# Side-chain substitutions in a minibinder against a P-II family nitrogen regulator

The target is a P-II family nitrogen regulator from a Planctomycetota bacterium.

Target sequence: MPLHWFLAGRCADVSLRFEAIVRPQKAEQLCIALSDTDMVRALQAIECQGSGTRSPTAGSEADLLPKVALTGIIEDDDAEAVLEILRHHASTGRRGDGKIFLSRVVSES

Starting binder sequence: SYEWVDMTLEEVEAYAKKKGYKMDVKKEGPNGSDVTVILRDKDGKIVTAAAVINDDKPIFTLLVEVDQ

The predicted pose of the binder on its target:
């Protein structure tokens, strides 16, 4: 059995990209949890602040809420596990704790 | 081409029907406010997915094919 078939099959056919927009205080624990699984490649964290970003209604004192965008590459078989890790760790119990997106990495035509 | 589009759950359902995708919706957490939507092709392969956490009026952001 040719060795190159194992390597080619591993990389090309099943990749998804996730992006998770989470509260900054959750970003470190998410990065640790994701790294511990060995399911995520190219894990990146991008800090940002939104000017004019919609704040929670009633009582919000800041228009500039910092967020962290976590991104990484995962395999289809790991997608549900990664989504659960992201959902579990991002929650603070407050409205708008996070949004998660998945897209196919190799689906451009 | 593909574009990122913000959609309600109803709009996601309409898109899935238009494209012939199967739509899975999971509601979890207190009061069902953690909502995940997964769109799969006829072979069960994930086409796109989105989730929102602790939102009673979820708006999903999905990568949508815009046909020419």
């Amino acid at each position: 059995m040719p060795l190159h078939w194992f390597l080619a099959g591993r990389c090309a056919d099943v990749s998804l990209r996730f992006e998770a927009i989470v509260r900054p205080q959750k970003a470190e624990q998410l990065c640790i949890a994701l790294s511990d699984t060995d399911m995520v490649r190219a894990l990146q964290a991008i800090e940002c602040q939104g000017s004019g970003t919609r704040s929670p209604t009633a009582g919000s004192e800041a228009d500039l809420l910092p967020k962290v965008a976590l991104t990484g590459i995962i395999e289809d078989d790991d997608a549900e596990a990664v989504l659960e890790i992201l959902r579990h760790h991002a929650s603070t119990g407050r409205r708008g704790d996070g949004k998660i997106f998945l897209s196919r990495v190799v689906s451009e035509s | 081409s593909y574009e990122w589009v913000d959609m309600t759950l109803e709009e996601v359902e309409a898109y899935a029907k238009k494209k012939g995708y199967k739509m899975d919706v999971k509601k979890e957490g207190p009061n069902g406010s953690d909502v995940t939507v997964i769109l799969r092709d006829k072979d069960g392969k994930i086409v796109t997915a989105a989730a929102v956490i602790n939102d009673d009026k979820p708006i999903f952001t999905l990568l949508v094919e815009v046909d020419q």

All structures and binding effects described here are computed predictions, not measurements.

## 1. Positions 26 and 50

Changing the binder's K to H at position 26 and A to Y at position 50 is predicted to be harmless. Neither residue at position 26, in strand 2, holds a steady target contact. In strand 4, A50 only grazes the target's I100, whereas Y50 packs against its K99 and F101. However, the binder's I59 and T61 lose their hydrogen bonds to K99, and its K45 leaves the target's R104. Gains and losses may cancel, and the starting design remains the current lead.

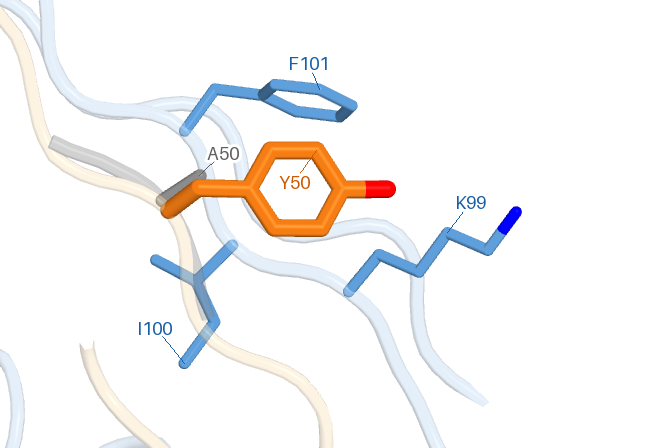
A to Y at binder position 50, with the old side chain in gray, the new one in orange and target residues K99, I100 and F101 in blue. Throughout, dashed lines are the polar contacts of just the one model drawn; the description keeps to bonds found in a majority of the models.

## 2. Positions 51 and 59

With A to F at position 51 and I to K at position 59, computed binding goes down. In the current lead, A51 packs on the target's I100 and pairs with its backbone, while the loop residue I59 makes a backbone hydrogen bond to the target's K99. The variant cannot be placed reliably on the target, so its contacts are unknown. A ring may crowd the paired strands, or lysine may repel K99.

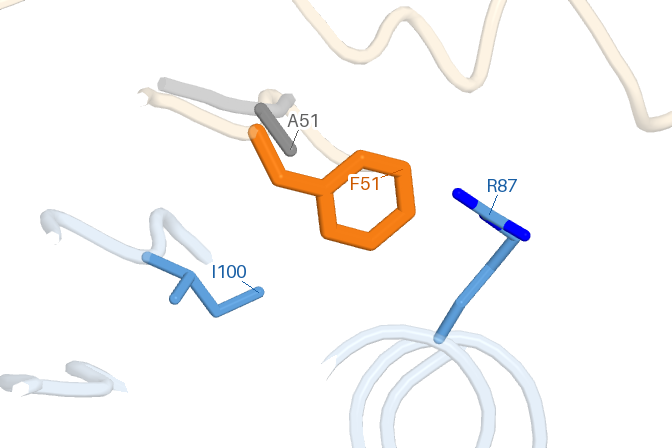
A to F at binder position 51, with target residues R87 and I100.

## 3. Positions 28 and 53

Substituting E to W at position 28 and I to H at position 53 is predicted to be very harmful. The original E28, in strand 2, forms a salt bridge with the target's R87. I53, in strand 4, packs against the target's R87, S91, D97 and G98. No trustworthy bound arrangement emerges for the variant. Losing the charge pair or the aliphatic packing could each be responsible.

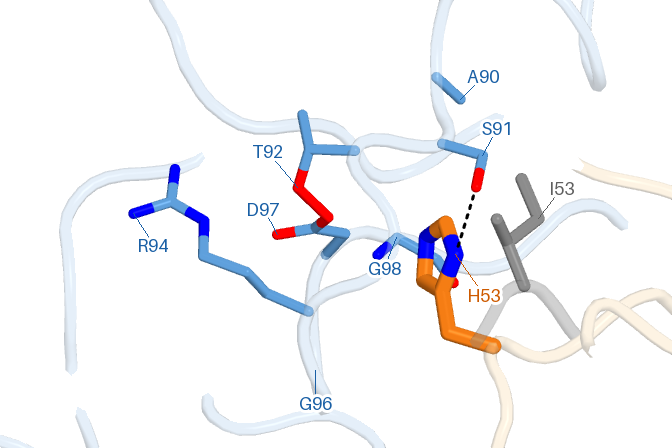
I to H at binder position 53, with target residues A90, S91, T92, R94, G96, D97 and G98.

## 4. Positions 19, 45 and 56

This variant combines K to E at position 19, K to F at position 45 and D to E at position 56, and computed binding goes up. The loop residue K45 sat against the target's R104, pairing like charges. F45 instead packs on the target's C11, V14 and D76, and its backbone hydrogen-bonds to R104. New salt bridges join binder D41 to target R104 and binder K26 to target E80, and the backbone of binder I46 bonds to D76.

Position 19, in the helix, stays clear of the target, while the loop substitution at 56 gives up a salt bridge to the target's R95. Trading repulsion for packing at 45 is a plausible source of the gain, although it is not isolated. This variant becomes the current lead.

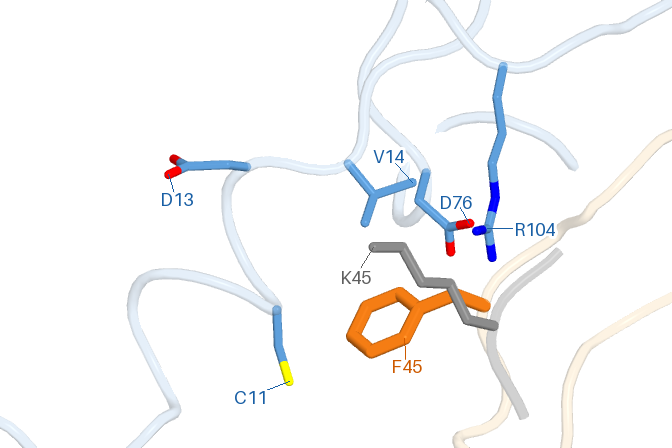
K to F at binder position 45, with target residues C11, D13, V14, D76 and R104.

## 5. Position 24

The substitution D to T at position 24 is predicted to be helpful. Neither side chain touches the target steadily, so contacts do not explain the gain. Threonine generally suits β-strands better than aspartate and may steady strand 2. T24 is carried into the current lead.

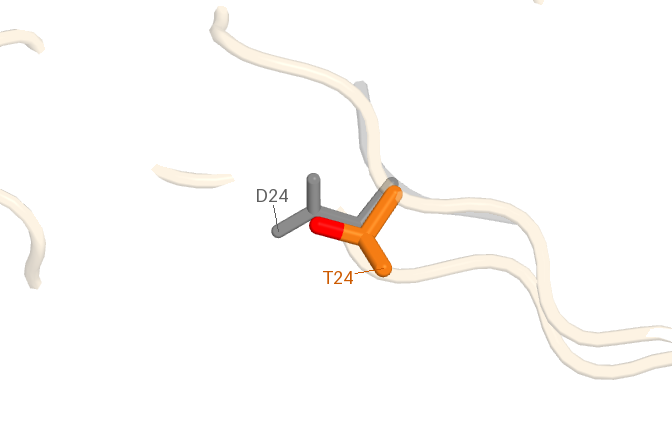
D to T at binder position 24, with no target residue near enough to draw.

## 6. Position 26

Computed binding goes down with K to Y at position 26. Tyrosine packs on the target's E80 and hydrogen-bonds to it, but cannot reproduce the lysine's salt bridge. The binder's D34 also loses its salt bridge to the target's R87, although T36 gains a hydrogen bond there. Charge pairing seems to matter in this lead. Histidine may have been tolerated earlier because K26 had no bridge to lose. K26 stays.

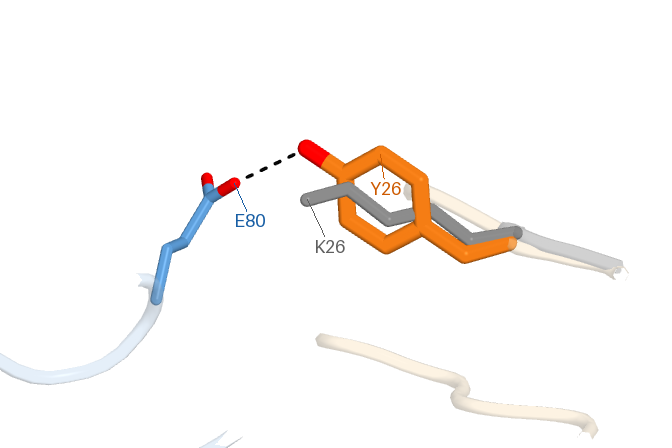
K to Y at binder position 26, with target residue E80.

## 7. Positions 4, 26 and 28

Together, W to F at position 4, K to I at position 26 and E to F at position 28 are predicted to be strongly harmful. In strand 1, the smaller F4 keeps the target's F101 but no longer reaches its S103. I26 gives up the salt bridge to the target's E80. F28 still packs on the target's R87 but cannot pair with its charge, and binder I53 also leaves R87. Removing E28's repulsion with the target's E84 apparently fails to compensate.

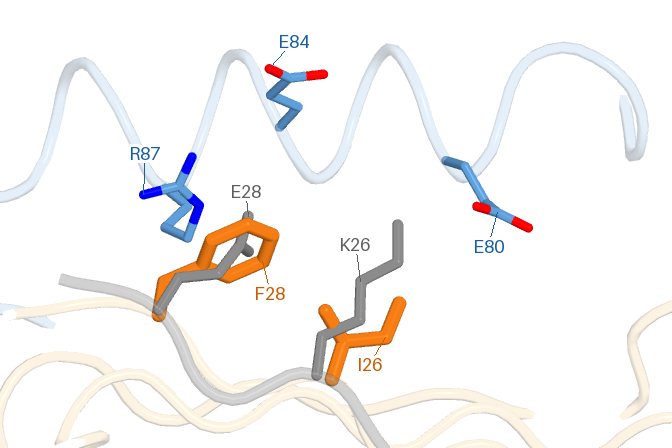
E to F at binder position 28 and K to I at position 26, with target residues E80, E84 and R87.

## 8. Positions 29, 38 and 59

After G to N at position 29, I to V at position 38 and I to V at position 59, computed binding goes down sharply. In strand 3, I38 packs on the target's helical E80 and L83, while the shorter V38 holds neither. In the loops, N29 loses glycine's faint contact with the target's R87, and V59 only brushes its K99, without the backbone hydrogen bond. Lost packing probably contributes, and removing a flexible glycine might too.

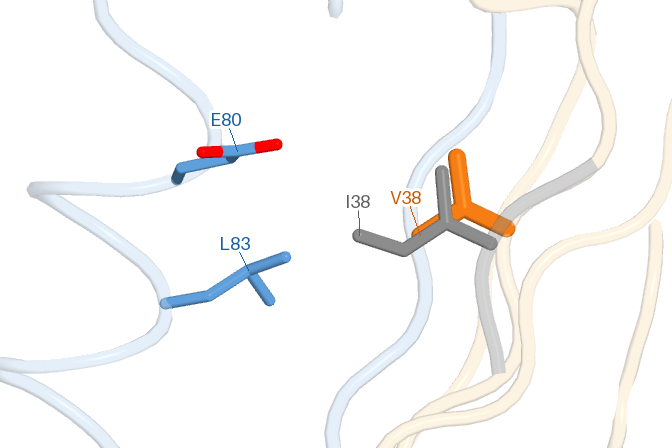
I to V at binder position 38, with target residues E80 and L83.

## 9. Positions 36 and 53

The pairing of T to S at position 36 with I to T at position 53 is predicted to be very harmful. S36, in strand 3, gains a hydrogen bond to the target's R87, and T53 bonds to its G96, D97 and G98. Yet T53 no longer packs on D97, binder E28 stops packing on R87, and binder D34 loses its salt bridge there. The new hydrogen bonds seem a poor exchange for the packing and charge pairing.

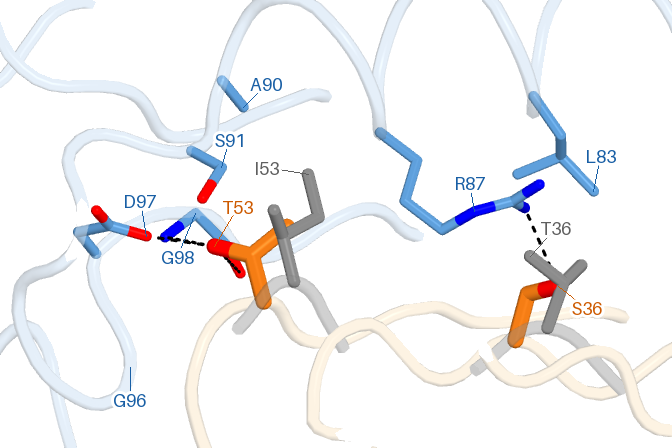
I to T at binder position 53 and T to S at position 36, with target residues L83, R87, A90, S91, G96, D97 and G98.

## 10. Positions 49, 54 and 59

With A to L at position 49, N to H at position 54 and I to V at position 59, computed binding goes down steeply. L49 and V59 retain their predecessors' contacts with the target's L102 and K99, respectively. The loop residue H54 keeps a backbone bond to the target's G96 but loses asparagine's hydrogen bond to D97 and its packing on R94 and D97. This points toward position 54, although binder W4 and I38 also lose some packing.

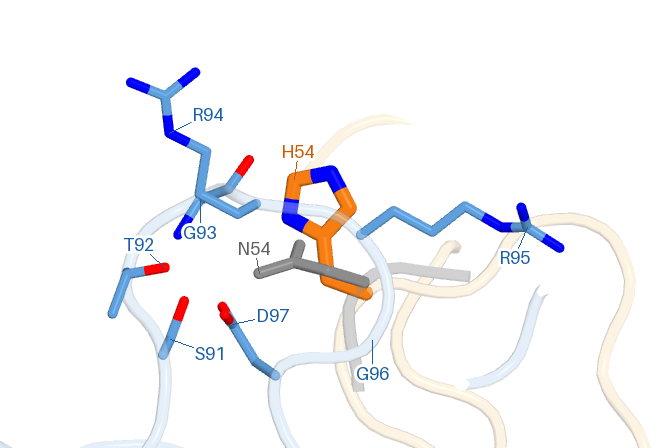
N to H at binder position 54, with target residues S91, T92, G93, R94, R95, G96 and D97.

## 11. Position 34

On its own, D to G at position 34 is predicted to be highly harmful. D34, in strand 3, packs against the target's R87 and forms a salt bridge with it, while glycine does neither. New packing between binder I53 and target I100 does not make up the loss. The charge pair appears important, though glycine may also loosen the strand.

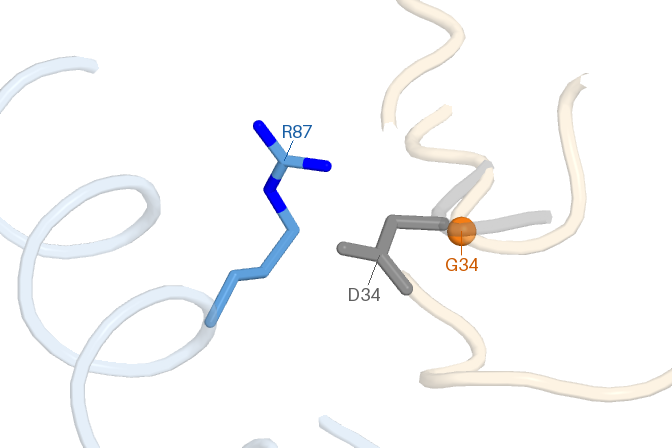
D to G at binder position 34, with target residue R87.

## 12. Position 12

Changing V to T at position 12 leaves computed binding about level. Neither of these similarly shaped residues contacts the target steadily from the binder's helix. Binder T61 gains a hydrogen bond to target K99 without evident benefit, and the current lead keeps V12.

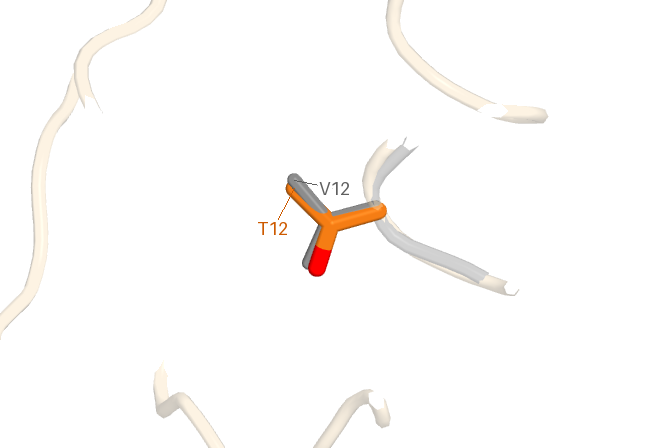
V to T at binder position 12, with no target residue near enough to draw.

## 13. Positions 34, 45 and 51

A variant with D to G at position 34, F to W at position 45 and A to I at position 51 is predicted to be very harmful. G34 again abandons the target's R87, and W45 retains the target's D76 and R104 but loses V14. I51 adds packing on the target's L83 and R87, while binder I53 loses R87 and its backbone bond to D97. Since G34 alone carries a large predicted cost, the other substitutions cannot be judged separately.

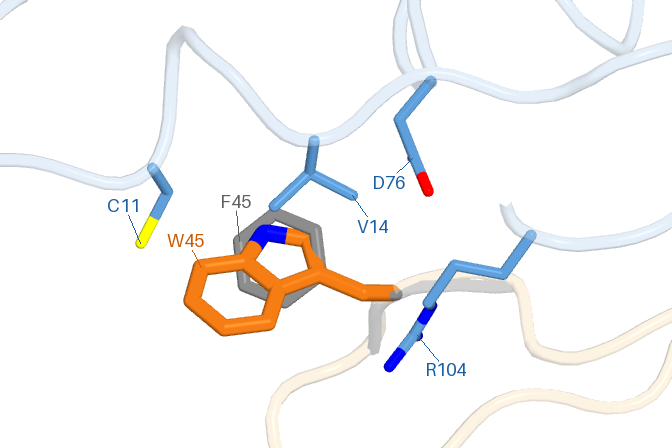
F to W at binder position 45, with target residues C11, V14, D76 and R104.

## 14. Positions 34 and 54

Computed binding goes far down with D to N at position 34 and N to L at position 54. N34 resembles aspartate in shape but lacks its charge, and scarcely meets the target's R87. L54 packs on the target's G93 and R94 but loses the hydrogen bonds to G96 and D97, and binder I53 also loses its backbone bond to D97. Both sites seem to need specific polar chemistry, though their effects are not separated.

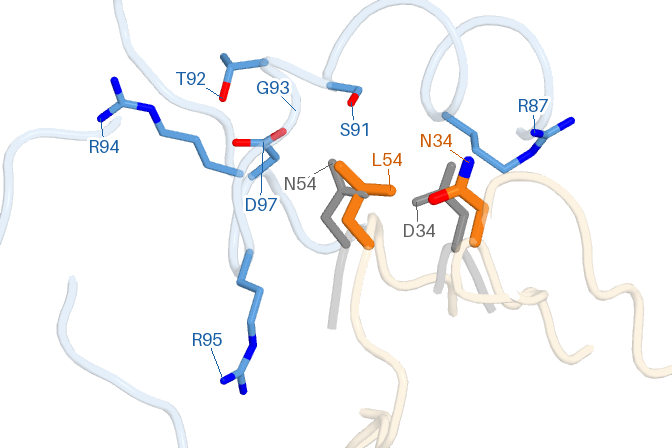
N to L at binder position 54 and D to N at position 34, with target residues R87, S91, T92, G93, R94, R95 and D97.

## 15. Positions 63 and 67

Introducing L to K at position 63 and D to P at position 67 is predicted to be helpful. In strand 5, K63 packs on the target's S103 as leucine did. Position 67, near the binder's end, has no steady contact either way, and binder I59 loses its backbone bond to target K99. The contacts offer no explanation for the gain. Both substitutions enter the current lead.

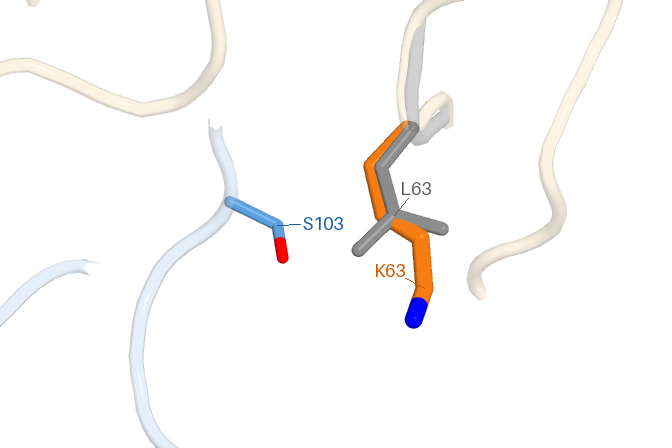
L to K at binder position 63, with target residue S103.

## 16. Position 38

With I to V at position 38 alone, computed binding goes down. Valine, a carbon shorter, loses the target's E80 and only skims its L83. The salt bridge from binder K26 to E80 also disappears, suggesting that isoleucine both fills space and supports the neighboring charge pair. I38 stays.

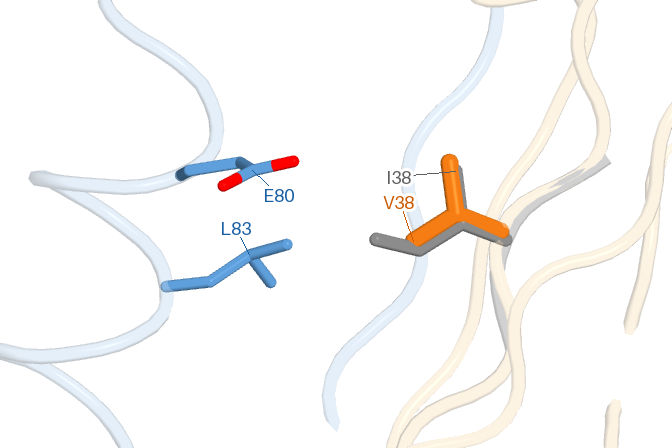
I to V at binder position 38, with target residues E80 and L83.

## The final design and what the target favors

Variant 15 is the best design overall, with a confidently modelled interface and predicted binding far above the start. It carries E19, T24, F45, E56, K63 and P67.

Final binder sequence: SYEWVDMTLEEVEAYAKKEGYKMTVKKEGPNGSDVTVILRDKDGFIVTAAAVINDEKPIFTLKVEVPQ

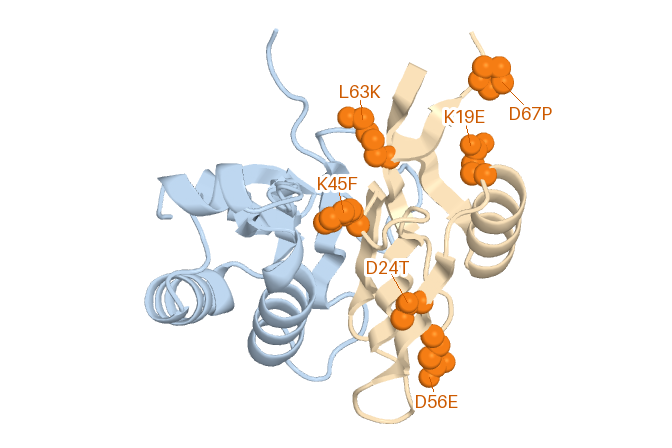
The final complex, with the target in pale blue, the binder in pale orange and side chains that differ from the start as orange spheres.

The predictions favor a binder strand that pairs with the target's backbone from G96 to L102, through A49, A51, I53 and N54. Small side chains at 49 and 51, isoleucine at 53 and a hydrogen-bonding asparagine at 54 fare best, although their replacements appear only in combinations. Binder W4 covers the target's F101 and S103.

Along the target's helix, the predictions favor complementary charges and close packing: acidic E28 and D34 against R87, basic K26 and R40 against E80, and I38 against E80 and L83. Near the target's R104, they favor acidic D41 and an uncharged F45 that packs on V14 and D76.

The changes to avoid, by these predictions, are removing the charge at 26 or 34 and shortening I38. Less certainly, they include neutralizing E28, enlarging A51, replacing I53 or N54, and placing a positive charge beside the target's R104.